The target is GDP-mannose mannosyl hydrolase.

Target sequence: MNMNDAIKFLNKHITNPSKGLPEEVFLFVSRLTPLVNVDLLIKDENGRVLLSWREDKFVGAGWHLPGGIVRFKEKMEQRLMKVAEKEIGTGVEFNPVPIAMNELICNHNTTRGHYISILYDCFLSSKFIPKNTGLNKIDNGYLMWHDVCPANLINVHEIYRKYI

Starting minibinder sequence: MRFLRRLLRRFRREVFGDIGRRVYKALSPEEKKYYNELSGQDEEEQYKVGIELAKKKKFPEMAKLLEEAYEIYKKYKEIFDKIEKIIEKLS

This is the structural model for those sequences.
């Protein structure tokens, strides 16, 4: 199989990249180009921050800001709103001007080793109470309002501690 | 009431933020697992565990300061909770 045939095969099987890629294809692309990620700093009127518990084989266990990788031809604001719906279960208000941009370059990772992460300032009313249906504390996706940044914030989000 | 809650949050952040993070980073993988299992259960219990682990990691001066700061925090929180209830009755 030459390069042209391999590319034609992939194009035939990847029909709508804006809806996500097969895991194998995503990992392949993640070796070839920087990934754009959005992270949501969600605060209420009292200054609490909404965080999600997650255990990740690559970054470990801890509290983290909801976030996601921007897909092909997707606007960052579209990804932000989809992250809110998926991880929080409701929409958030947000400032369209990001508050931070951070580059992460992991020299020892061959896949997912280069990110540009965009931090958005978001608002969600204190009336929102996470349902956490079917989740125990420390299950993946468990949501909690935090009055202060937790000691066990995931390491890759330590750069955000000054905003929490 | 928003101002009062912000003030309490700032007090916690200034006193506990950096110390808590430093203690957590010094924990072994097993100690981190134990600490993490208490996450989201009870803020008071998690602070108690943090103090006990600080003593175990030979941070006795820090552990004493954390105990003192936690008692101050609890007293302020009690006062602010009472003020909040009074304000609610007035609205």
């Amino acid at each position: 199989m030459n390069m042209n045939d391999a590319i034609k095969f992939l194009n035939k099987h990847i029909t709508n990249p804006s809806k996500g890629l097969p895991e194998e294809v995503f990992l392949f692309v993640s070796r070839l180009t920087p990934l754009v990620n959005v992270d949501l700093l969600i605060k209420d009127e009292n200054g609490r921050v909404l965080l999600s518990w997650r255990e990740d084989k690559f970054v470990g266990a801890g509290w983290h800001l909801p976030g996601g990788i921007v897909r092909f031809k997707e606007k960052m604001e579209q990804r932000l709103m989809k992250v809110a719906e998926k991880e929080i279960g409701t929409g958030v208000e947000f400032n369209p001007v990001p508050i931070a941009m951070n580059e992460l370059i992991c020299n020892h990772n061959t896949t997912r080793g280069h990110y540009i992460s965009i931090l958005y300032d978001c608002f969600l009313s204190s009336k929102f109470i996470p349902k956490n249906t079917g989740l125990n504390k420390i299950d993946n996706g468990y949501l909690m309002w935090h009055d202060v940044c937790p000691a066990n914030l995931i390491n890759v989000h330590e750069i955000y501690r000054k905003y929490i | 009431m928003r101002f009062l809650r912000r003030l309490l949050r700032r007090f916690r952040r200034e006193v506990f933020g950096d110390i808590g993070r430093r203690v957590y980073k010094a924990l072994s993988p097993e100690e981190k697992k134990y600490y993490n299992e208490l996450s989201g259960q009870d803020e008071e219990e998690q602070y108690k565990v943090g103090i006990e682990l600080a003593k175990k990691k030979k941070f006795p001066e820090m552990a004493k300061l954390l105990e003192e700061a936690y008692e101050i925090y609890k007293k302020y929180k009690e006062i602010f909770d009472k003020i909040e209830k009074i304000i609610e009755k007035l609205s």

All structures and effects on binding described here are computed predictions rather than measurements.

The first mutant changes binder Gln41 to Tyr. One would expect it to bind about as tightly as the starting design, which remains the baseline. In this loop position, glutamine only grazes target Lys137, while tyrosine rests against it, but the closer contact brings no clear benefit.

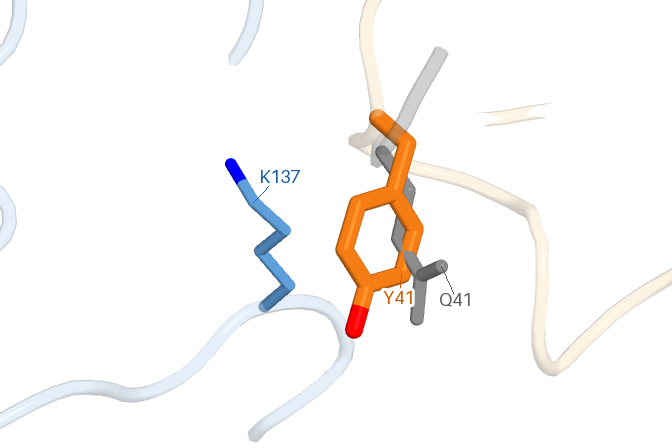
Gln41 to Tyr beside target Lys137, with the old side chain in gray, the new one in orange and the target in blue. Dashes in these pictures mark polar contacts in a single prediction; the discussion ignores those that don't recur across predictions.

With Tyr24 to Asn, in the binder's first helix, predicted binding falls far below the baseline. The tyrosine lies against target Ala151 and Asn152, and without it the binder cannot be placed reliably. Asparagine is probably too small and polar to stand in for the ring.

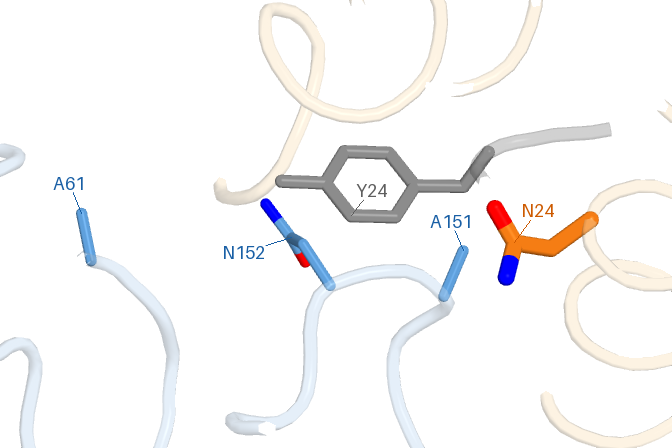
Tyr24 to Asn, with target Ala61, Ala151 and Asn152.

If we change Glu37 to Asp in the binder's second helix, the prediction is much looser binding. Glutamate leans on target Ile138, whereas the mutant has no dependable bound arrangement. Aspartate holds the same charge closer to the backbone and is less favorable in helices, either of which could matter.

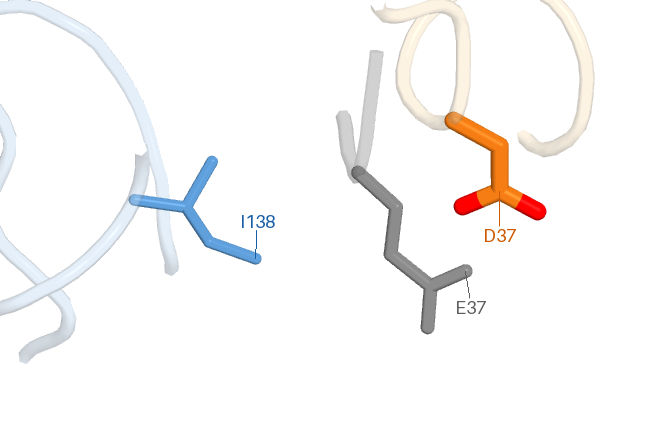
Glu37 to Asp, with target Ile138.

Modeling suggests that changing Arg13 to Lys in the first helix gains the binder affinity. Arginine sits against target Val148 and hydrogen-bonds to the backbone of target Ile164. Lysine keeps that bond, adds one to the backbone of target Gly47, and lies along target Asp147. Its compact charged tip may fit among the backbone carbonyls better than arginine's broad one. This mutant becomes the baseline.

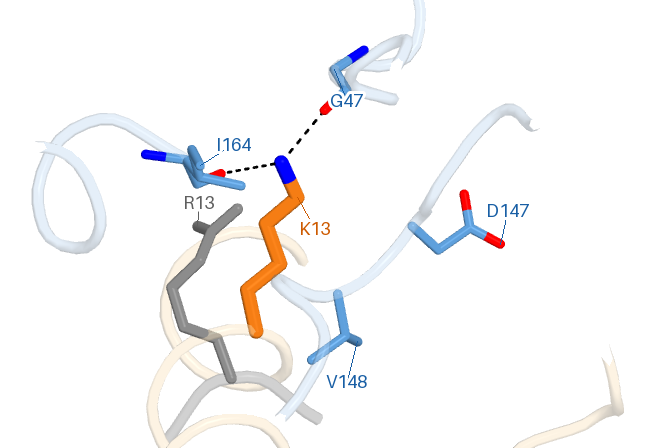
Arg13 to Lys, with target Gly47, Asp147, Val148 and Ile164.

Gln41 to Leu in the binder's loop is expected to lower affinity sharply. Like glutamine, leucine only brushes target Lys137, and it adds a faint contact with target Met144. Elsewhere, binder Phe16 loses its packing against target Val148. That loss may contribute, but the local contacts do not explain so large a drop.

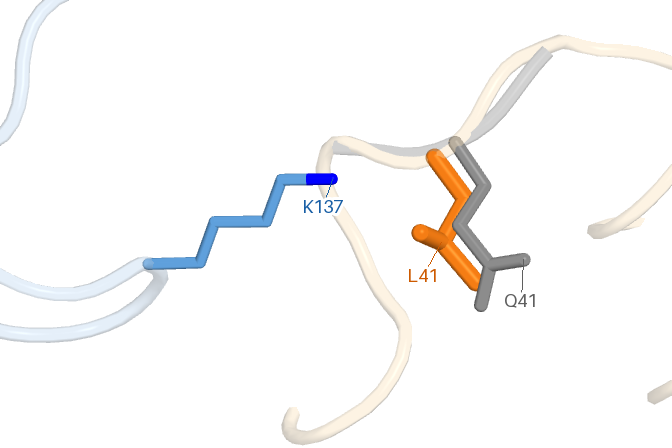
Gln41 to Leu, with target Lys137.

The Tyr35 to Asn mutant shows greatly reduced binding in the prediction. In the baseline, this tyrosine on the binder's second helix rests on target Ala151. With asparagine, no trustworthy complex emerges, which suggests that a short amide cannot cover the surface the tyrosine reaches.

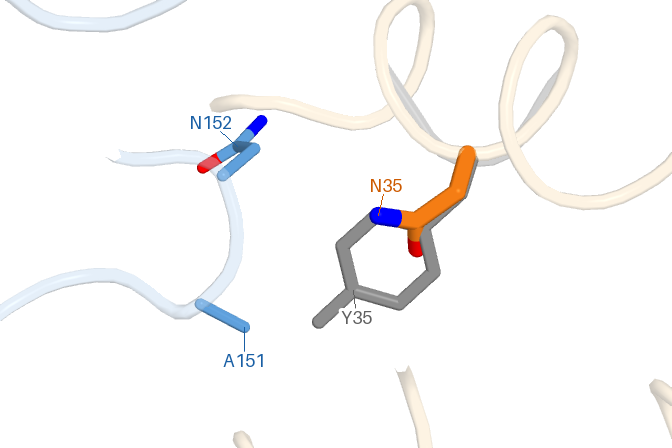
Tyr35 to Asn, with target Ala151 and Asn152.

The next replacement is binder Lys13 to Met, and one would expect it to bind far more weakly than the baseline. Methionine is similar in length but cannot donate lysine's hydrogen bonds to the backbone of target Gly47 and Ile164, and the binder's placement becomes uncertain. The charged donor group, which arginine also offers, seems to be what counts.

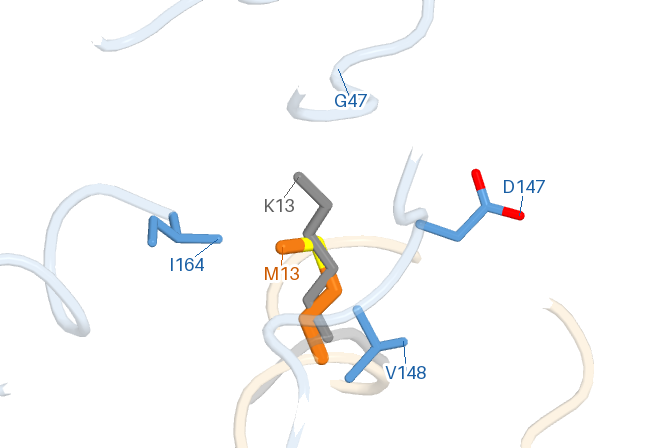
Lys13 to Met, with target Gly47, Asp147, Val148 and Ile164.

For Gly20 to Phe in the binder's first helix, computed binding underperforms the baseline. The ring, like the glycine, only skims target Ala151. Other contacts shift: binder Arg12, Tyr35 and Glu37 gain packing against target Val148, Asn152 and Ile138, respectively. Meanwhile, binder Arg9 loses its packing and backbone hydrogen bond at target Asn46, and binder Lys13 loses its bond to target Gly47. The new packing apparently does not repay these losses.

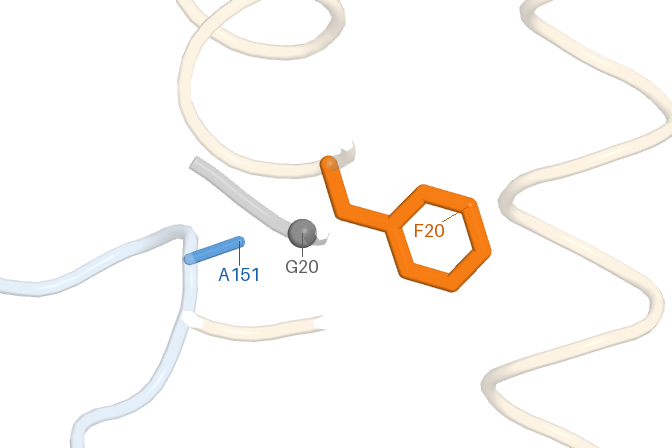
Gly20 to Phe, with target Ala151.

If we introduce Asn36 to Phe in the binder's second helix, we can expect much looser binding. Asparagine tucks against target Trp53 and hydrogen-bonds to target Asn152. The mutant has no convincing docked position, plausibly because phenylalanine cannot form that bond and is too bulky for the space.

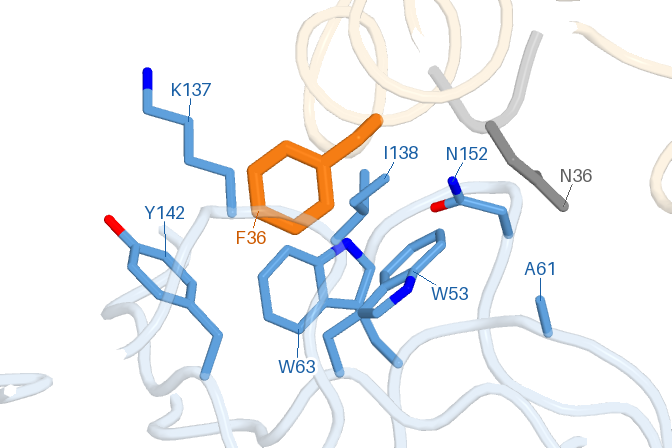
Asn36 to Phe, with target residues including Trp53, Trp63 and Asn152.

Modeling suggests that Arg21 to Tyr, in the first helix, costs the binder much of its affinity. Arginine forms a salt bridge with target Glu158 and lies against target Arg161 despite their like charges. With tyrosine, the bound arrangement is unreliable. A rigid, neutral ring may be a poor substitute for a long, flexible, charged side chain here.

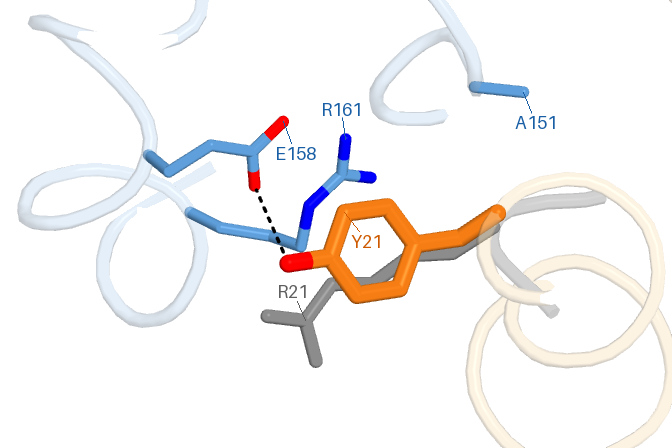
Arg21 to Tyr, with target Ala151, Glu158 and Arg161.

At the same binder position, Arg21 to Asp is expected to lower affinity greatly. Aspartate still contacts target Arg161 and now forms a salt bridge with it, but it also puts a negative charge near target Glu158. Binder Glu43 comes away from target Val148 as well. With both charges present on this patch, the reversal seems to exchange one repulsion for another while giving up arginine's reach.

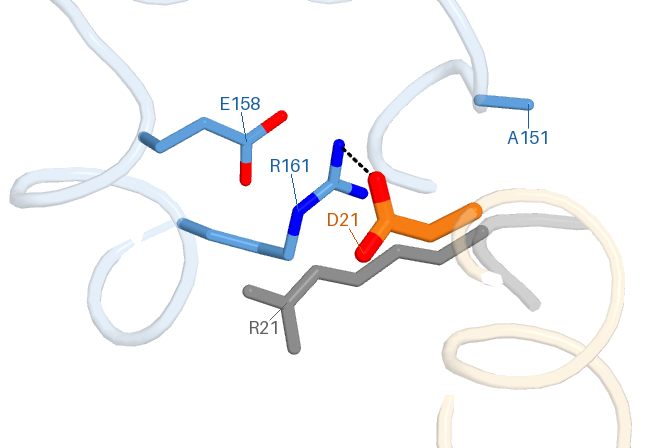
Arg21 to Asp, with target Ala151, Glu158 and Arg161.

The Ser39 to Met mutant shows essentially unchanged predicted binding. In this binder loop, serine nestles against target Trp53 and Trp63 and hydrogen-bonds to target Asn152. Methionine keeps both tryptophan contacts and trades that bond for packing against target Ile138 and a backbone hydrogen bond with target Lys137. The exchange appears even, and the baseline keeps serine.

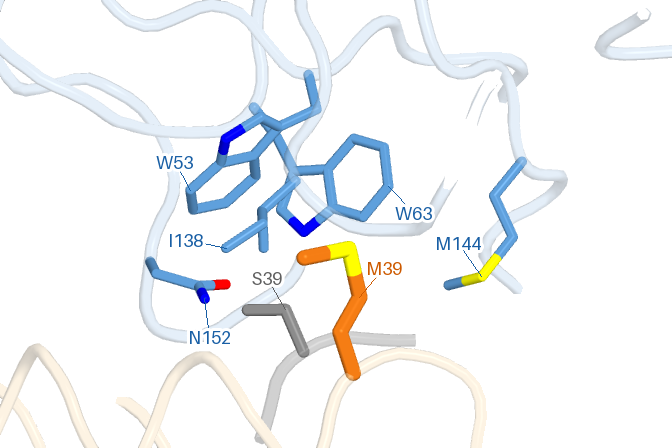
Ser39 to Met, with target Trp53, Trp63, Ile138, Met144 and Asn152.

With binder Tyr35 to Phe, one would expect far weaker binding than the baseline. Tyrosine rests on target Ala151, while phenylalanine only grazes target Asn152. Binder Arg9 moves its packing from target Asn46 to Gly47, binder Lys13 switches a hydrogen bond from the backbone of target Gly47 to that of Lys162, and binder Phe16 leaves target Val148. The hydroxyl may help seat the binder, although it has no evident hydrogen-bond partner on the target.

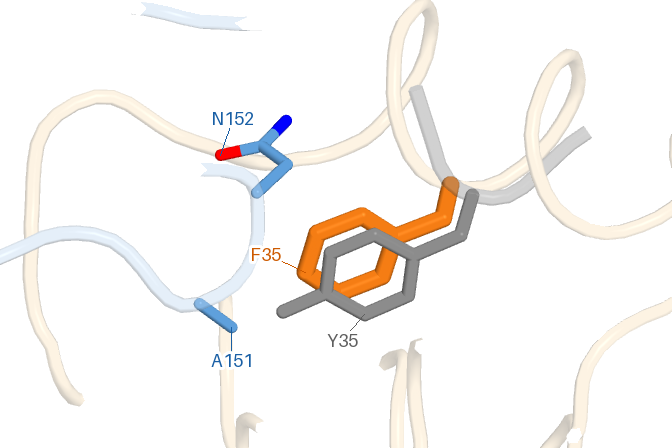
Tyr35 to Phe, with target Ala151 and Asn152.

For binder Glu37 to Gln, predicted binding outperforms the baseline. Glutamate makes only marginal contact with target Ile138 in this background, and glutamine has no consistent target contact. Binder Lys13 gains a hydrogen bond to the backbone of target Asp147, while binder Arg21 loses its salt bridge to target Glu158 and binder Glu43 its packing against target Val148. The benefit is probably indirect. Given the aspartate result, this position may prefer glutamate's length without its charge. Gln37 joins Lys13 in the baseline.

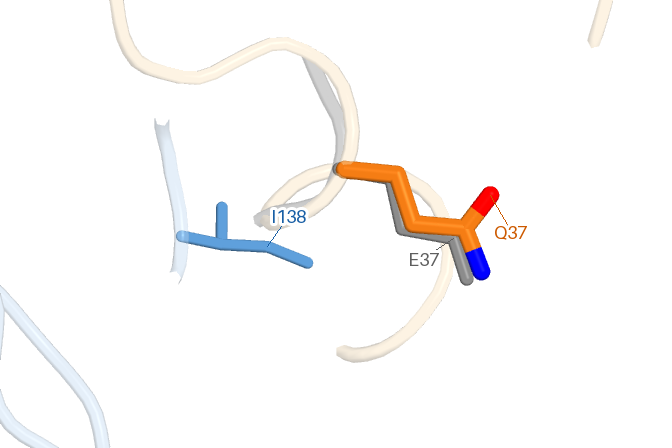
Glu37 to Gln, with target Ile138.

Gly17 to Leu in the binder's first helix is expected to cut affinity severely. Glycine lies just within reach of target Val148, Cys149 and Arg161, and with leucine the binder finds no well-defined position. The helix likely passes too close to the target here to admit a large side chain.

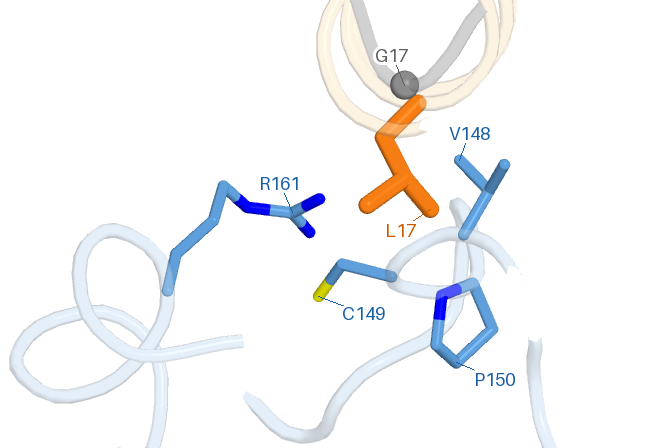
Gly17 to Leu, with target Val148, Cys149, Pro150 and Arg161.

Modeling suggests that Gln41 to Tyr, now in a binder carrying Lys13 and Gln37, raises affinity. Both glutamine and tyrosine only brush target Lys137 and Met144. Binder Tyr35 loses its packing against target Ala151, and binder Gly40 its backbone hydrogen bond to target Lys137, so the contacts do not explain the gain. The same replacement is neutral in the starting design, which suggests that its effect depends on the rest of the sequence. Tyr41 is kept.

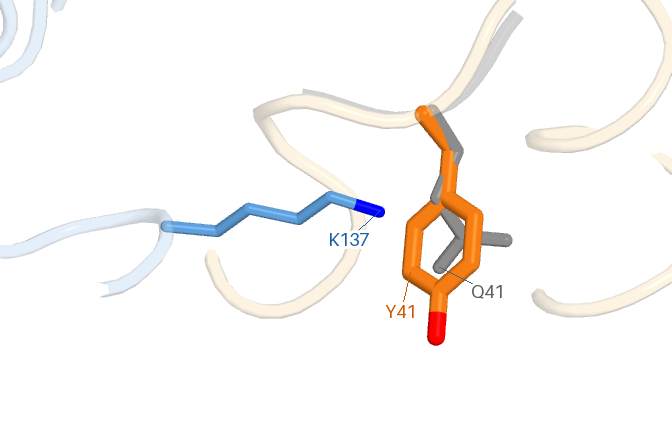
Gln41 to Tyr, with target Lys137.

The best design overall combines Arg13 to Lys, Glu37 to Gln and Gln41 to Tyr. It is predicted to bind far better than the starting design, and its interface is modeled with confidence.

Final sequence: MRFLRRLLRRFRKEVFGDIGRRVYKALSPEEKKYYNQLSGYDEEEQYKVGIELAKKKKFPEMAKLLEEAYEIYKKYKEIFDKIEKIIEKLS

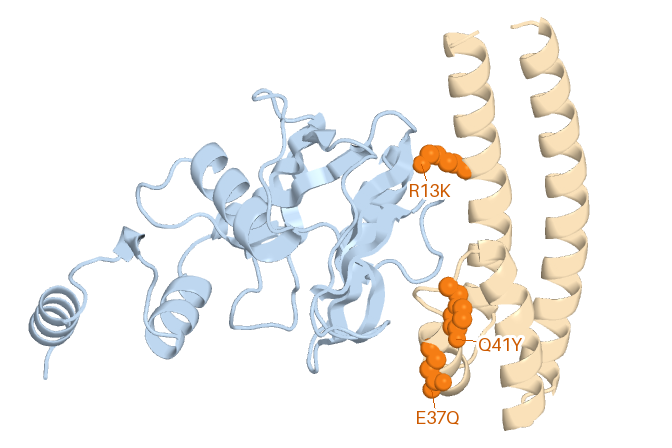
The final complex, with the target in pale blue, the binder in pale orange, and binder Lys13, Gln37 and Tyr41 as orange spheres.

Against this target, the predictions favor a first helix that donates hydrogen bonds to the backbone of the target's loops. Binder Lys13 reaches target Gly47, Asp147 and Ile164, and binder Arg9 reaches target Asn46. Along the same helix, Phe16 covers target Val148, Arg21 lies against target Arg161, and Tyr24 covers target Ala151 and Asn152. The second helix and the following loop also gather around target Asn152, with tyrosine at binder position 35 and small polar side chains at 36 and 39. Those two both contact target Trp53, and position 39, which also tolerates methionine, meets target Trp63. At the binder's margin, the predictions favor glutamine at 37 and, in the final background, tyrosine at 41, though neither makes firm target contact.

The binder replacements they disfavor are bulky side chains at Gly17, Gly20 or Asn36, methionine at 13, tyrosine or aspartate at 21, aspartate at 37 and leucine at 41. They also weigh against trimming Tyr24 or Tyr35, and at position 35 even removing the hydroxyl is predicted to be costly.